# Editing a nanobody against a bacterial FMN reductase

The target is a bacterial NADPH-dependent FMN reductase. Its binding site spans helices and loops, mixing charged and hydrophobic side chains.

Target sequence: MKISIIIASNNKNLALAKQIKKIAMDMGNDTQIIDLVQEDLPLYTPTNQEKLGILPQIKQLNQTITNSEGMIFVAPEYNGGIPPSLTSAIAWLSVSSDDWRGCFNGKPAAIATHSGGGGQYVLLAMRTQLSYIGMNVVGRSILTNGNKAFNPESAQEVIKQLVRWGN

Starting nanobody: DVQLVESGGGLVQAGGSLRLSCAASGFTFSKTPMYWGRQAPGKGREWVSGIAKNGGDTAYASSVKGRFTISRDNAKNTLYLQMNNLKPEDTALYYCAREVLTNGVPLGNYWGQGTQVTVSS

Co-folded model of the target and the binder:
Amino acid sequence: MKISIIIASNNKNLALAKQIKKIAMDMGNDTQIIDLVQEDLPLYTPTNQEKLGILPQIKQLNQTITNSEGMIFVAPEYNGGIPPSLTSAIAWLSVSSDDWRGCFNGKPAAIATHSGGGGQYVLLAMRTQLSYIGMNVVGRSILTNGNKAFNPESAQEVIKQLVRWGN
Amino acid sequence: DVQLVESGGGLVQAGGSLRLSCAASGFTFSKTPMYWGRQAPGKGREWVSGIAKNGGDTAYASSVKGRFTISRDNAKNTLYLQMNNLKPEDTALYYCAREVLTNGVPLGNYWGQGTQVTVSS
């Protein structure tokens, strides 16, 4: 399966994404990381869209996601919610297509977080938004926090379910 | 006919500078956001920089931020890219671009023919 792992921060959640990437690759998947911090997109606003148009960067990102067969979203919990970099990227992607769900709809997704708190709020928020834009979100999530270390066997099961939905 | 003609490429030593130009015709340049992209050998095209139609707002890829400066002269229908502190990884064919609308949606870009930049170590 061709899997894109989207990250929205570059510390513990980048480390988590790399662990997930290694497991997905060891299971025979073609896996890449899309680093939204390194992409450094302008914040989505209607004003920025009017001023800059749709940057070629965003159109290229849309094409990369469109070519992905499954996706894994790895994001920290910011004030109980989804990081602005991720929500802004989703907004840009929806205006860069004649179908606002175009690169997401019908695709399997998994969600993961490393949280300085519990992590449950960001996982619920991601599940809600990804389901709203038409993704099939795997029921089990990958949670790490101060009380819960990364479990490779749990991550393998999440990736197995992701791949099963994509077939 | 839309035309985008890039110039100013060449061979330069690492740490050097180049200024690229893009002469535009066949559309209302002053009402159009403009972009630079590049393609290194064996790689896909990547975006480099963008500039708002009035020149007031700019955006840069993280790999070039602080080293490259995009600008435009709407009176001359010309887009510029000032490249400072060039590195061997900046070696690429550099293209200017504008949006292409399909059914009113900006689904693609019109790219010029490109100008080669080669940075030697």
């Amino acid at each position: 399966m061709k899997i894109s792992i989207i990250i929205a921060s570059n510390n513990k959640n980048l480390a988590l994404a790399k662990q997930i990437k290694k497991i997905a690759m060891d299971m025979g998947n073609d896996t890449q990381i899309i680093d939204l911090v390194q992409e450094d997109l302008p914040l989505y606003t209607p004003t920025n869209q009017e001023k800059l148009g749709i940057l070629p960067q965003i159109k290229q990102l849309n094409q990369t996601i469109t070519n992905s067969e499954g996706m894994i979203f790895v994001a920290p919990e910011y004030n109980g919610g989804i990081p602005p970099s991720l929500t802004s990227a989703i907004a840009w992607l929806s205006v860069s297509s004649d179908d606002w769900r175009g690169c997401f709809n019908g695709k399997p997704a998994a969600i993961a977080t490393h949280s300085g708190g519990g992590g449950q709020y960001v996982l619920l928020a991601m599940r809600t938004q990804l389901s709203y834009i038409g993704m099939n979100v795997v029921g089990r999530s990958i949670l790490t926090n101060g009380n819960k270390a990364f479990n490779p066997e749990s991550a393998q099961e999440v990736i197995k379910q992701l791949v099963r939905w994509g077939n | 006919d839309v035309q985008l003609v890039e110039s100013g490429g060449g061979l330069v030593q690492a740490g050097g500078s180049l200024r690229l130009s893009c002469a535009a015709s066949g559309f209302t340049f002053s009402k159009t956001p403009m972009y630079w992209g590049r393609q290194a050998p064996g790689k896909g095209r990547e975006w480099v920089s963008g500039i708002a139609k009035n020149g007031g707002d700019t955006a840069y890829a993280s790999s070039v931020k602080g080293r490259f400066t995009i600008s435009r002269d709407n009176a001359k229908n010309t887009l510029y890219l000032q490249m400072n502190n060039l590195k061997p990884e900046d070696t690429a064919l550099y293209y200017c671009a504008r949006e292409v609308l399909t059914n009113g949606v900006p689904l693609g870009n019109y790219w010029g023919q490109g100008t080669q930049v080669t940075v030697s170590s």

Numbering is sequential along each chain, not by an antibody scheme. All structures and outcomes here are computed, not measured in a lab. Each candidate is made from and compared with the running best, initially the starting nanobody.

## Y35->H + D57->N

Q: Could you tell me whether Y35->H + D57->N improves affinity?

A: No, predicted affinity drops, and the start remains the running best. Y35 in CDR1 hydrogen-bonds to the target's L52 backbone and rests against its L55 and P56. D57 in CDR2 forms a salt bridge with target K51. The candidate has no reliable pose, but histidine's shorter reach may matter.

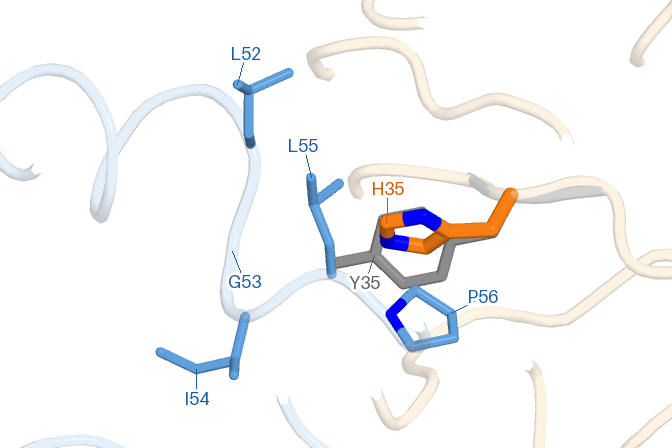
Y35->H on the earlier pose, with the old side chain gray, the new one orange and target L52 through P56 blue. Each close-up shows one of several predicted models, with close polar atoms joined by dashes; only those that persist from model to model count as bonds in the text.

## D57->T

Q: Which way does affinity move with D57->T?

A: Upward, in the prediction, so T57 is carried forward. This CDR2 position trades its salt bridge with target K51 for packing against target L52. Threonine's methyl group plausibly suits the leucine, and an exposed salt bridge is often worth little because water competes for both charges.

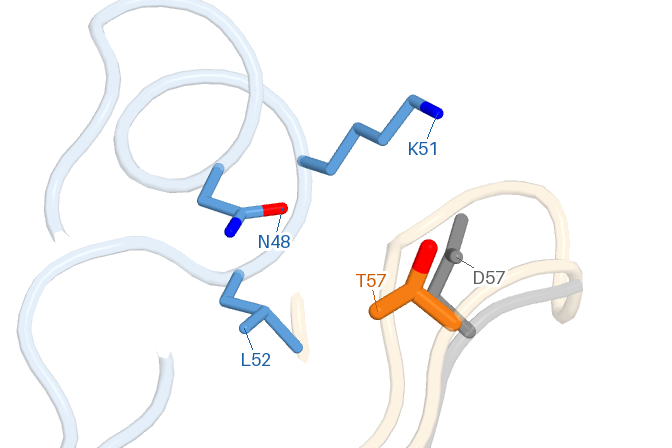
D57->T with target N48, K51 and L52.

## I51->W + N109->D

Q: Could you say whether I51->W + N109->D is favourable for binding?

A: No, it is predicted to be strongly unfavourable and is dropped. I51 in CDR2 only grazes target L52, while N109 in CDR3 hydrogen-bonds to target K59. Aspartate might seem to suit that lysine, but no dependable pose emerges. Tryptophan could crowd the nanobody's own fold, though neither edit is isolated.

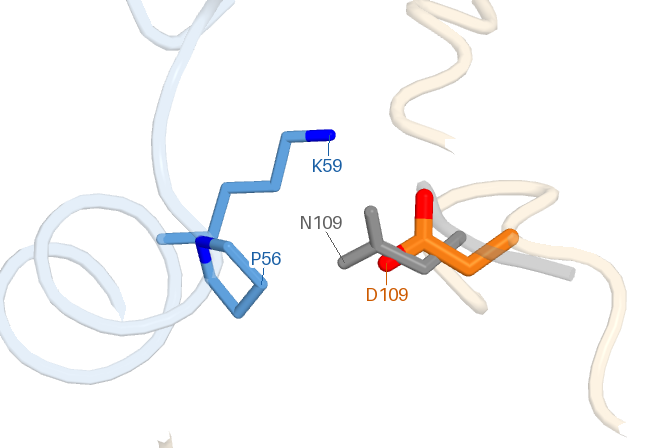
N109->D on the earlier pose, with target P56 and K59.

## K53->S + T57->S

Q: Does K53->S + T57->S improve affinity?

A: No, predicted affinity falls sharply, and the running best stands. In CDR2, K53 forms a salt bridge with target E50 and a backbone-to-backbone hydrogen bond with target K51, while T57 meets target L52. The new pose is uncertain, but the serines remove a charge and a methyl group that probably support these contacts.

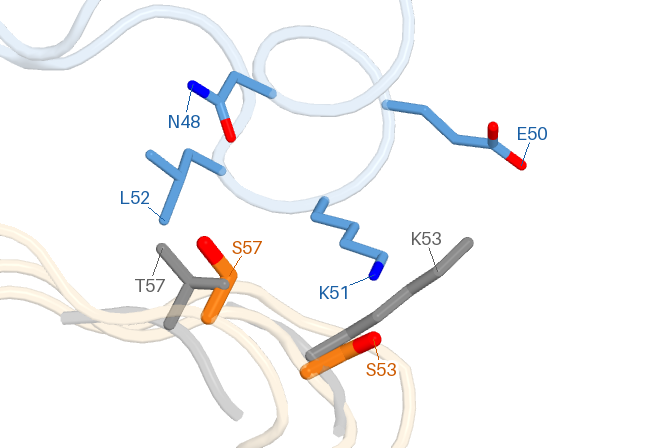
K53->S + T57->S with target E50, K51 and L52.

## E99->W + P106->L

Q: Where does E99->W + P106->L take affinity?

A: Far downward, as modelled, so neither CDR3 edit stays. Binder E99 touches target G53, hydrogen-bonds to the target's I54 backbone and pairs with its K59. Binder P106 lies against target I54. The candidate cannot be placed confidently; added bulk or the loss of proline's rigidity may disturb the loop.

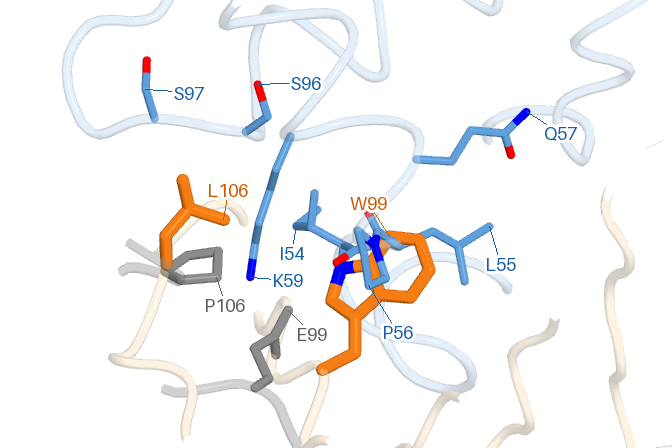
E99->W + P106->L on the earlier pose, with target residues including I54 and K59.

## P33->W + N109->L

Q: May I ask whether P33->W + N109->L favours binding?

A: No, the prediction is very unfavourable, and both edits are discarded. P33 in CDR1 sits against target L52, where tryptophan may be too large. Leucine's side chain also cannot replace binder N109's hydrogen bond to target K59. Without a trustworthy pose, both explanations remain tentative.

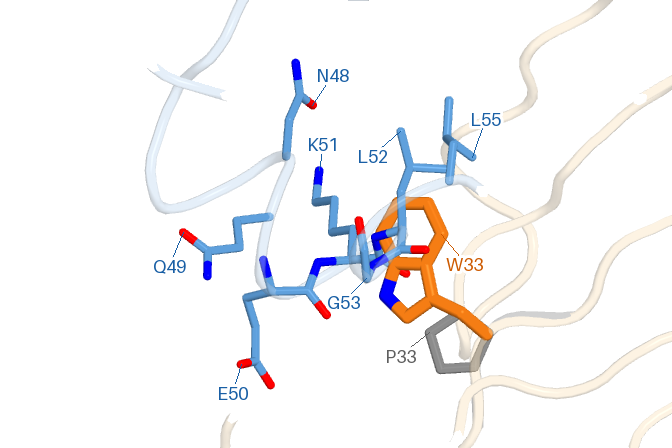
P33->W on the earlier pose, with target residues including K51, L52 and G53.

## A52->S + N109->Y

Q: Would you tell me whether A52->S + N109->Y improves affinity?

A: Yes, predicted affinity improves, and this becomes the running best. S52 in CDR2 touches target K51, as alanine does. In CDR3, Y109 replaces a hydrogen bond to target K59 with bonds to the target's I54 and L55 backbone, plus packing against its P56 and K59. Meanwhile, target K59 loses its salt bridge with binder E99 and its bond to the binder's G108 backbone. Tyrosine's ring and hydroxyl plausibly outweigh these losses, although the gain belongs to the pair.

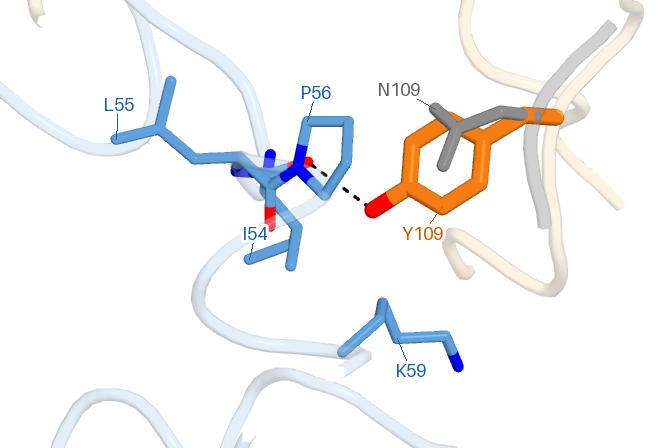
N109->Y with target I54, L55, P56 and K59.

## P33->A + T57->S

Q: In which direction does P33->A + T57->S move affinity?

A: Downward, by prediction, so the binder keeps P33 and T57. Both positions contact target L52 before and after, so the contacts alone do not explain the drop. Smaller side chains may cover the leucine less fully.

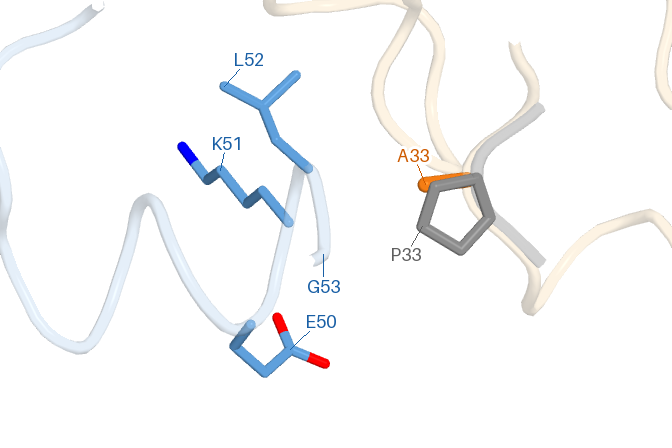
P33->A with target E50 through G53.

## P106->E

Q: Is P106->E a favourable edit for binding?

A: It is predicted to be about neutral, and proline stays. This CDR3 position exchanges packing against target I54 for a salt bridge with target K59, while binder L107 takes up contact with that isoleucine. The gains and losses seem to cancel.

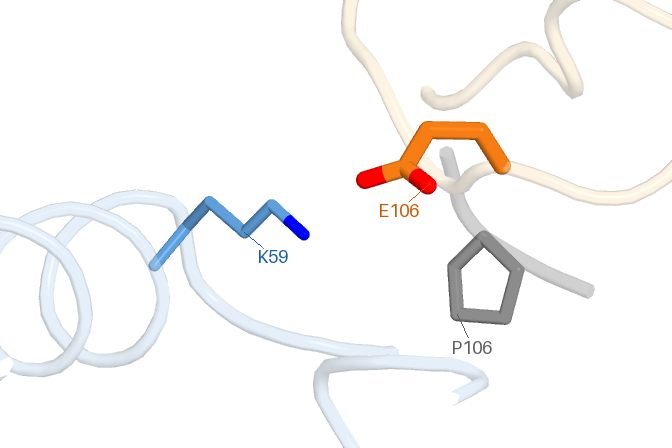
P106->E with target K59, the old binder laid onto the new pose.

## Y109->W

Q: Could you tell me whether Y109->W raises affinity?

A: No, computed affinity drops steeply, and tyrosine stays. Tryptophan yields no reliable pose. It is bulkier and lacks the hydroxyl that can bond to the target's I54 and L55 backbone, suggesting that an aromatic ring beside target P56 and K59 is not enough.

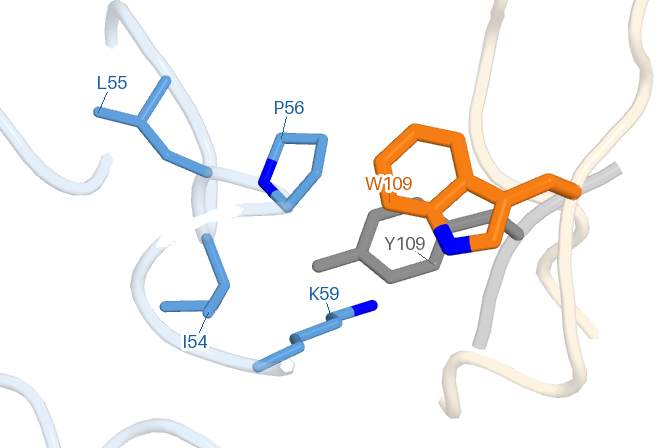
Y109->W with target I54, L55, P56 and K59.

## S52->A + L107->G

Q: Which way does affinity go with S52->A + L107->G?

A: Upward, as predicted, and both edits join the running best. The restored CDR2 alanine still meets target K51. In CDR3, L107 only brushes target K59 and D98, and glycine only brushes target I54, K59 and S96. Binder K53 regains its backbone bond with target K51, while framework W47 loses packing against target L55, and binder E99 against target G53. Glycine may relax the loop, but the contacts do not settle the cause.

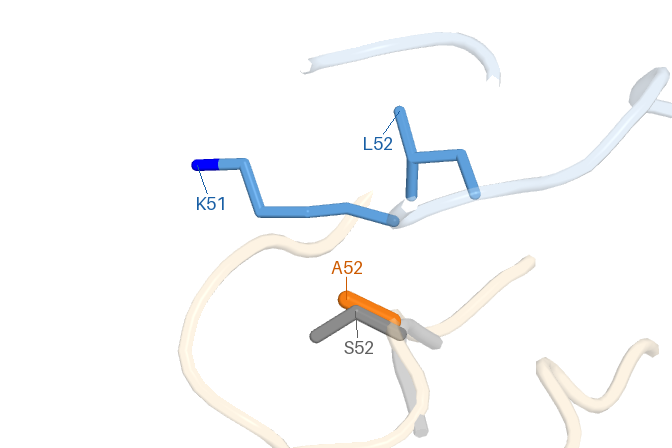
S52->A with target K51 and L52.

## T32->Y + G107->S

Q: Could you say whether T32->Y + G107->S favours binding?

A: No, it is modelled as unfavourable and set aside. Neither residue at CDR1 position 32 makes lasting target contact, nor does S107 in CDR3. The contacts explain little; altered loop shape is one possibility.

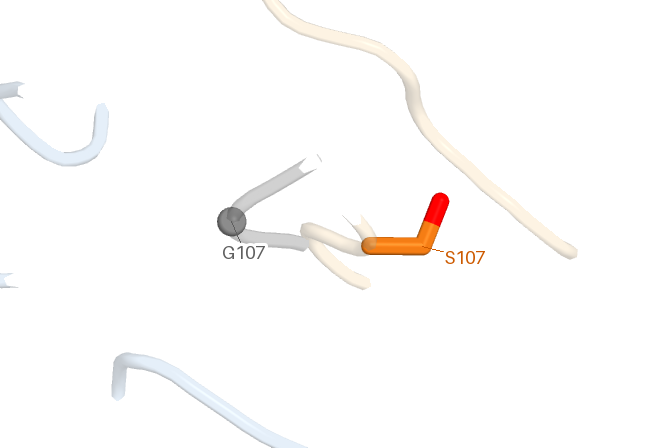
G107->S, the old binder laid onto the new pose, with no target residue close enough to draw.

## E99->L + G107->R

Q: Does affinity improve with E99->L + G107->R?

A: No, predicted affinity drops, leaving the running best unchanged. Binder L99 lies against target G53 and I54 but loses glutamate's hydrogen bond to the latter's backbone. Binder R107 finds no steady partner. The missing bond, the loss of glycine's flexibility or both may be responsible.

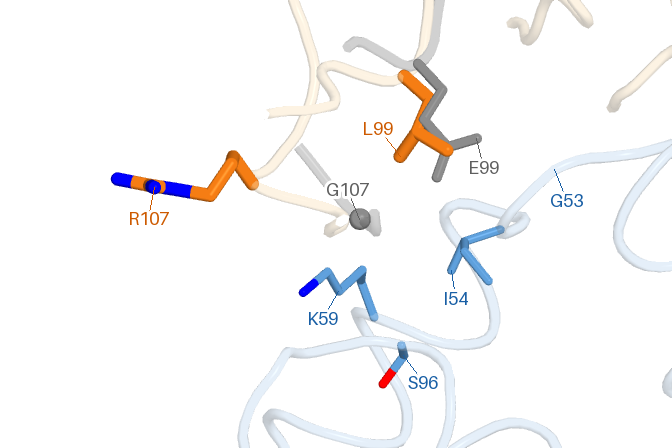
E99->L + G107->R with target G53, I54, K59 and S96.

## P33->L + Y109->L

Q: Which direction does affinity take with P33->L + Y109->L?

A: Sharply downward in the prediction, so neither edit is kept. Binder L33 still meets target L52, but binder L109 retains only target P56, losing tyrosine's backbone bonds. Binder K53 also loses its links to target E50 and K51, and binder E99 its bond to target I54. New packing by binder W47, T57 and A59 apparently cannot replace these polar contacts.

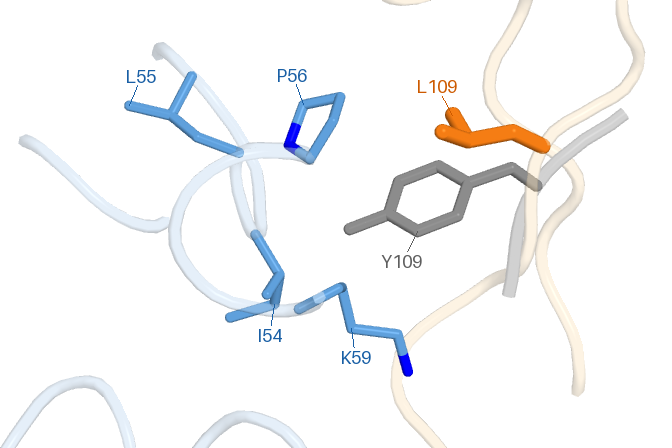
Y109->L with target I54, L55, P56 and K59.

## Y35->P + K53->R

Q: May I ask whether Y35->P + K53->R is favourable for binding?

A: No, it is predicted to be highly unfavourable, and the running best holds. No convincing pose emerges. Proline cannot reproduce binder Y35's bond to the target's L52 backbone and may distort its own strand. Arginine keeps the charge that suits target E50, but its separate effect is unknown.

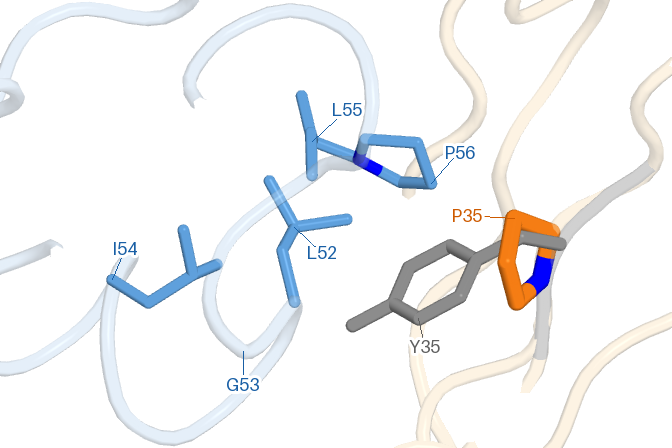
Y35->P on the earlier pose, with target L52 through P56.

## D57->T + L107->G + N109->Y

The overall best carries these edits, with binder position 52 back at alanine. Its predicted binding is far better than the start's, and its interface is modelled with moderate confidence.

Final nanobody: DVQLVESGGGLVQAGGSLRLSCAASGFTFSKTPMYWGRQAPGKGREWVSGIAKNGGTTAYASSVKGRFTISRDNAKNTLYLQMNNLKPEDTALYYCAREVLTNGVPGGYYWGQGTQVTVSS

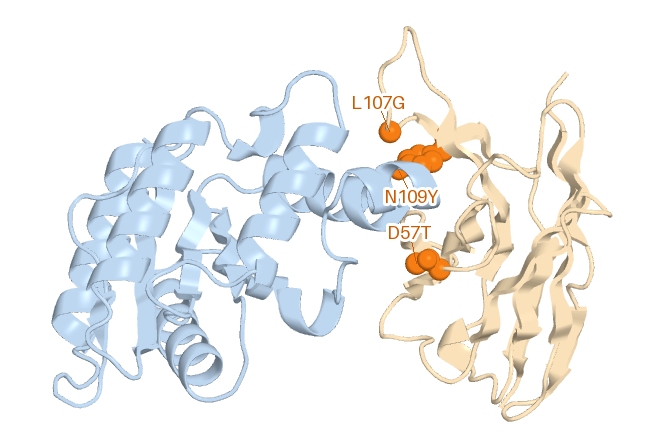
The final complex, with the target pale blue, the binder pale orange and side chains that differ from the start as orange spheres.

The predictions favour a binder that covers the target's L52 to P56 stretch while hydrogen-bonding to its backbone. Binder Y35, E99 and Y109 each do both, with the clearest evidence for tyrosine at 109. Compact P33 and T57 on the binder suit target L52, and binder lysines 53 and 65 complement target E50 and D40, although 65 is never varied. In CDR3, position 106 accepts proline or glutamate, and 107 appears to need no side chain.

The predictions argue against tryptophan at binder position 109. Less directly, paired edits warn against bulky residues at binder positions 33, 51 and 99, shrinking the side chains around target L52, and trading backbone hydrogen bonds for hydrophobic contact alone.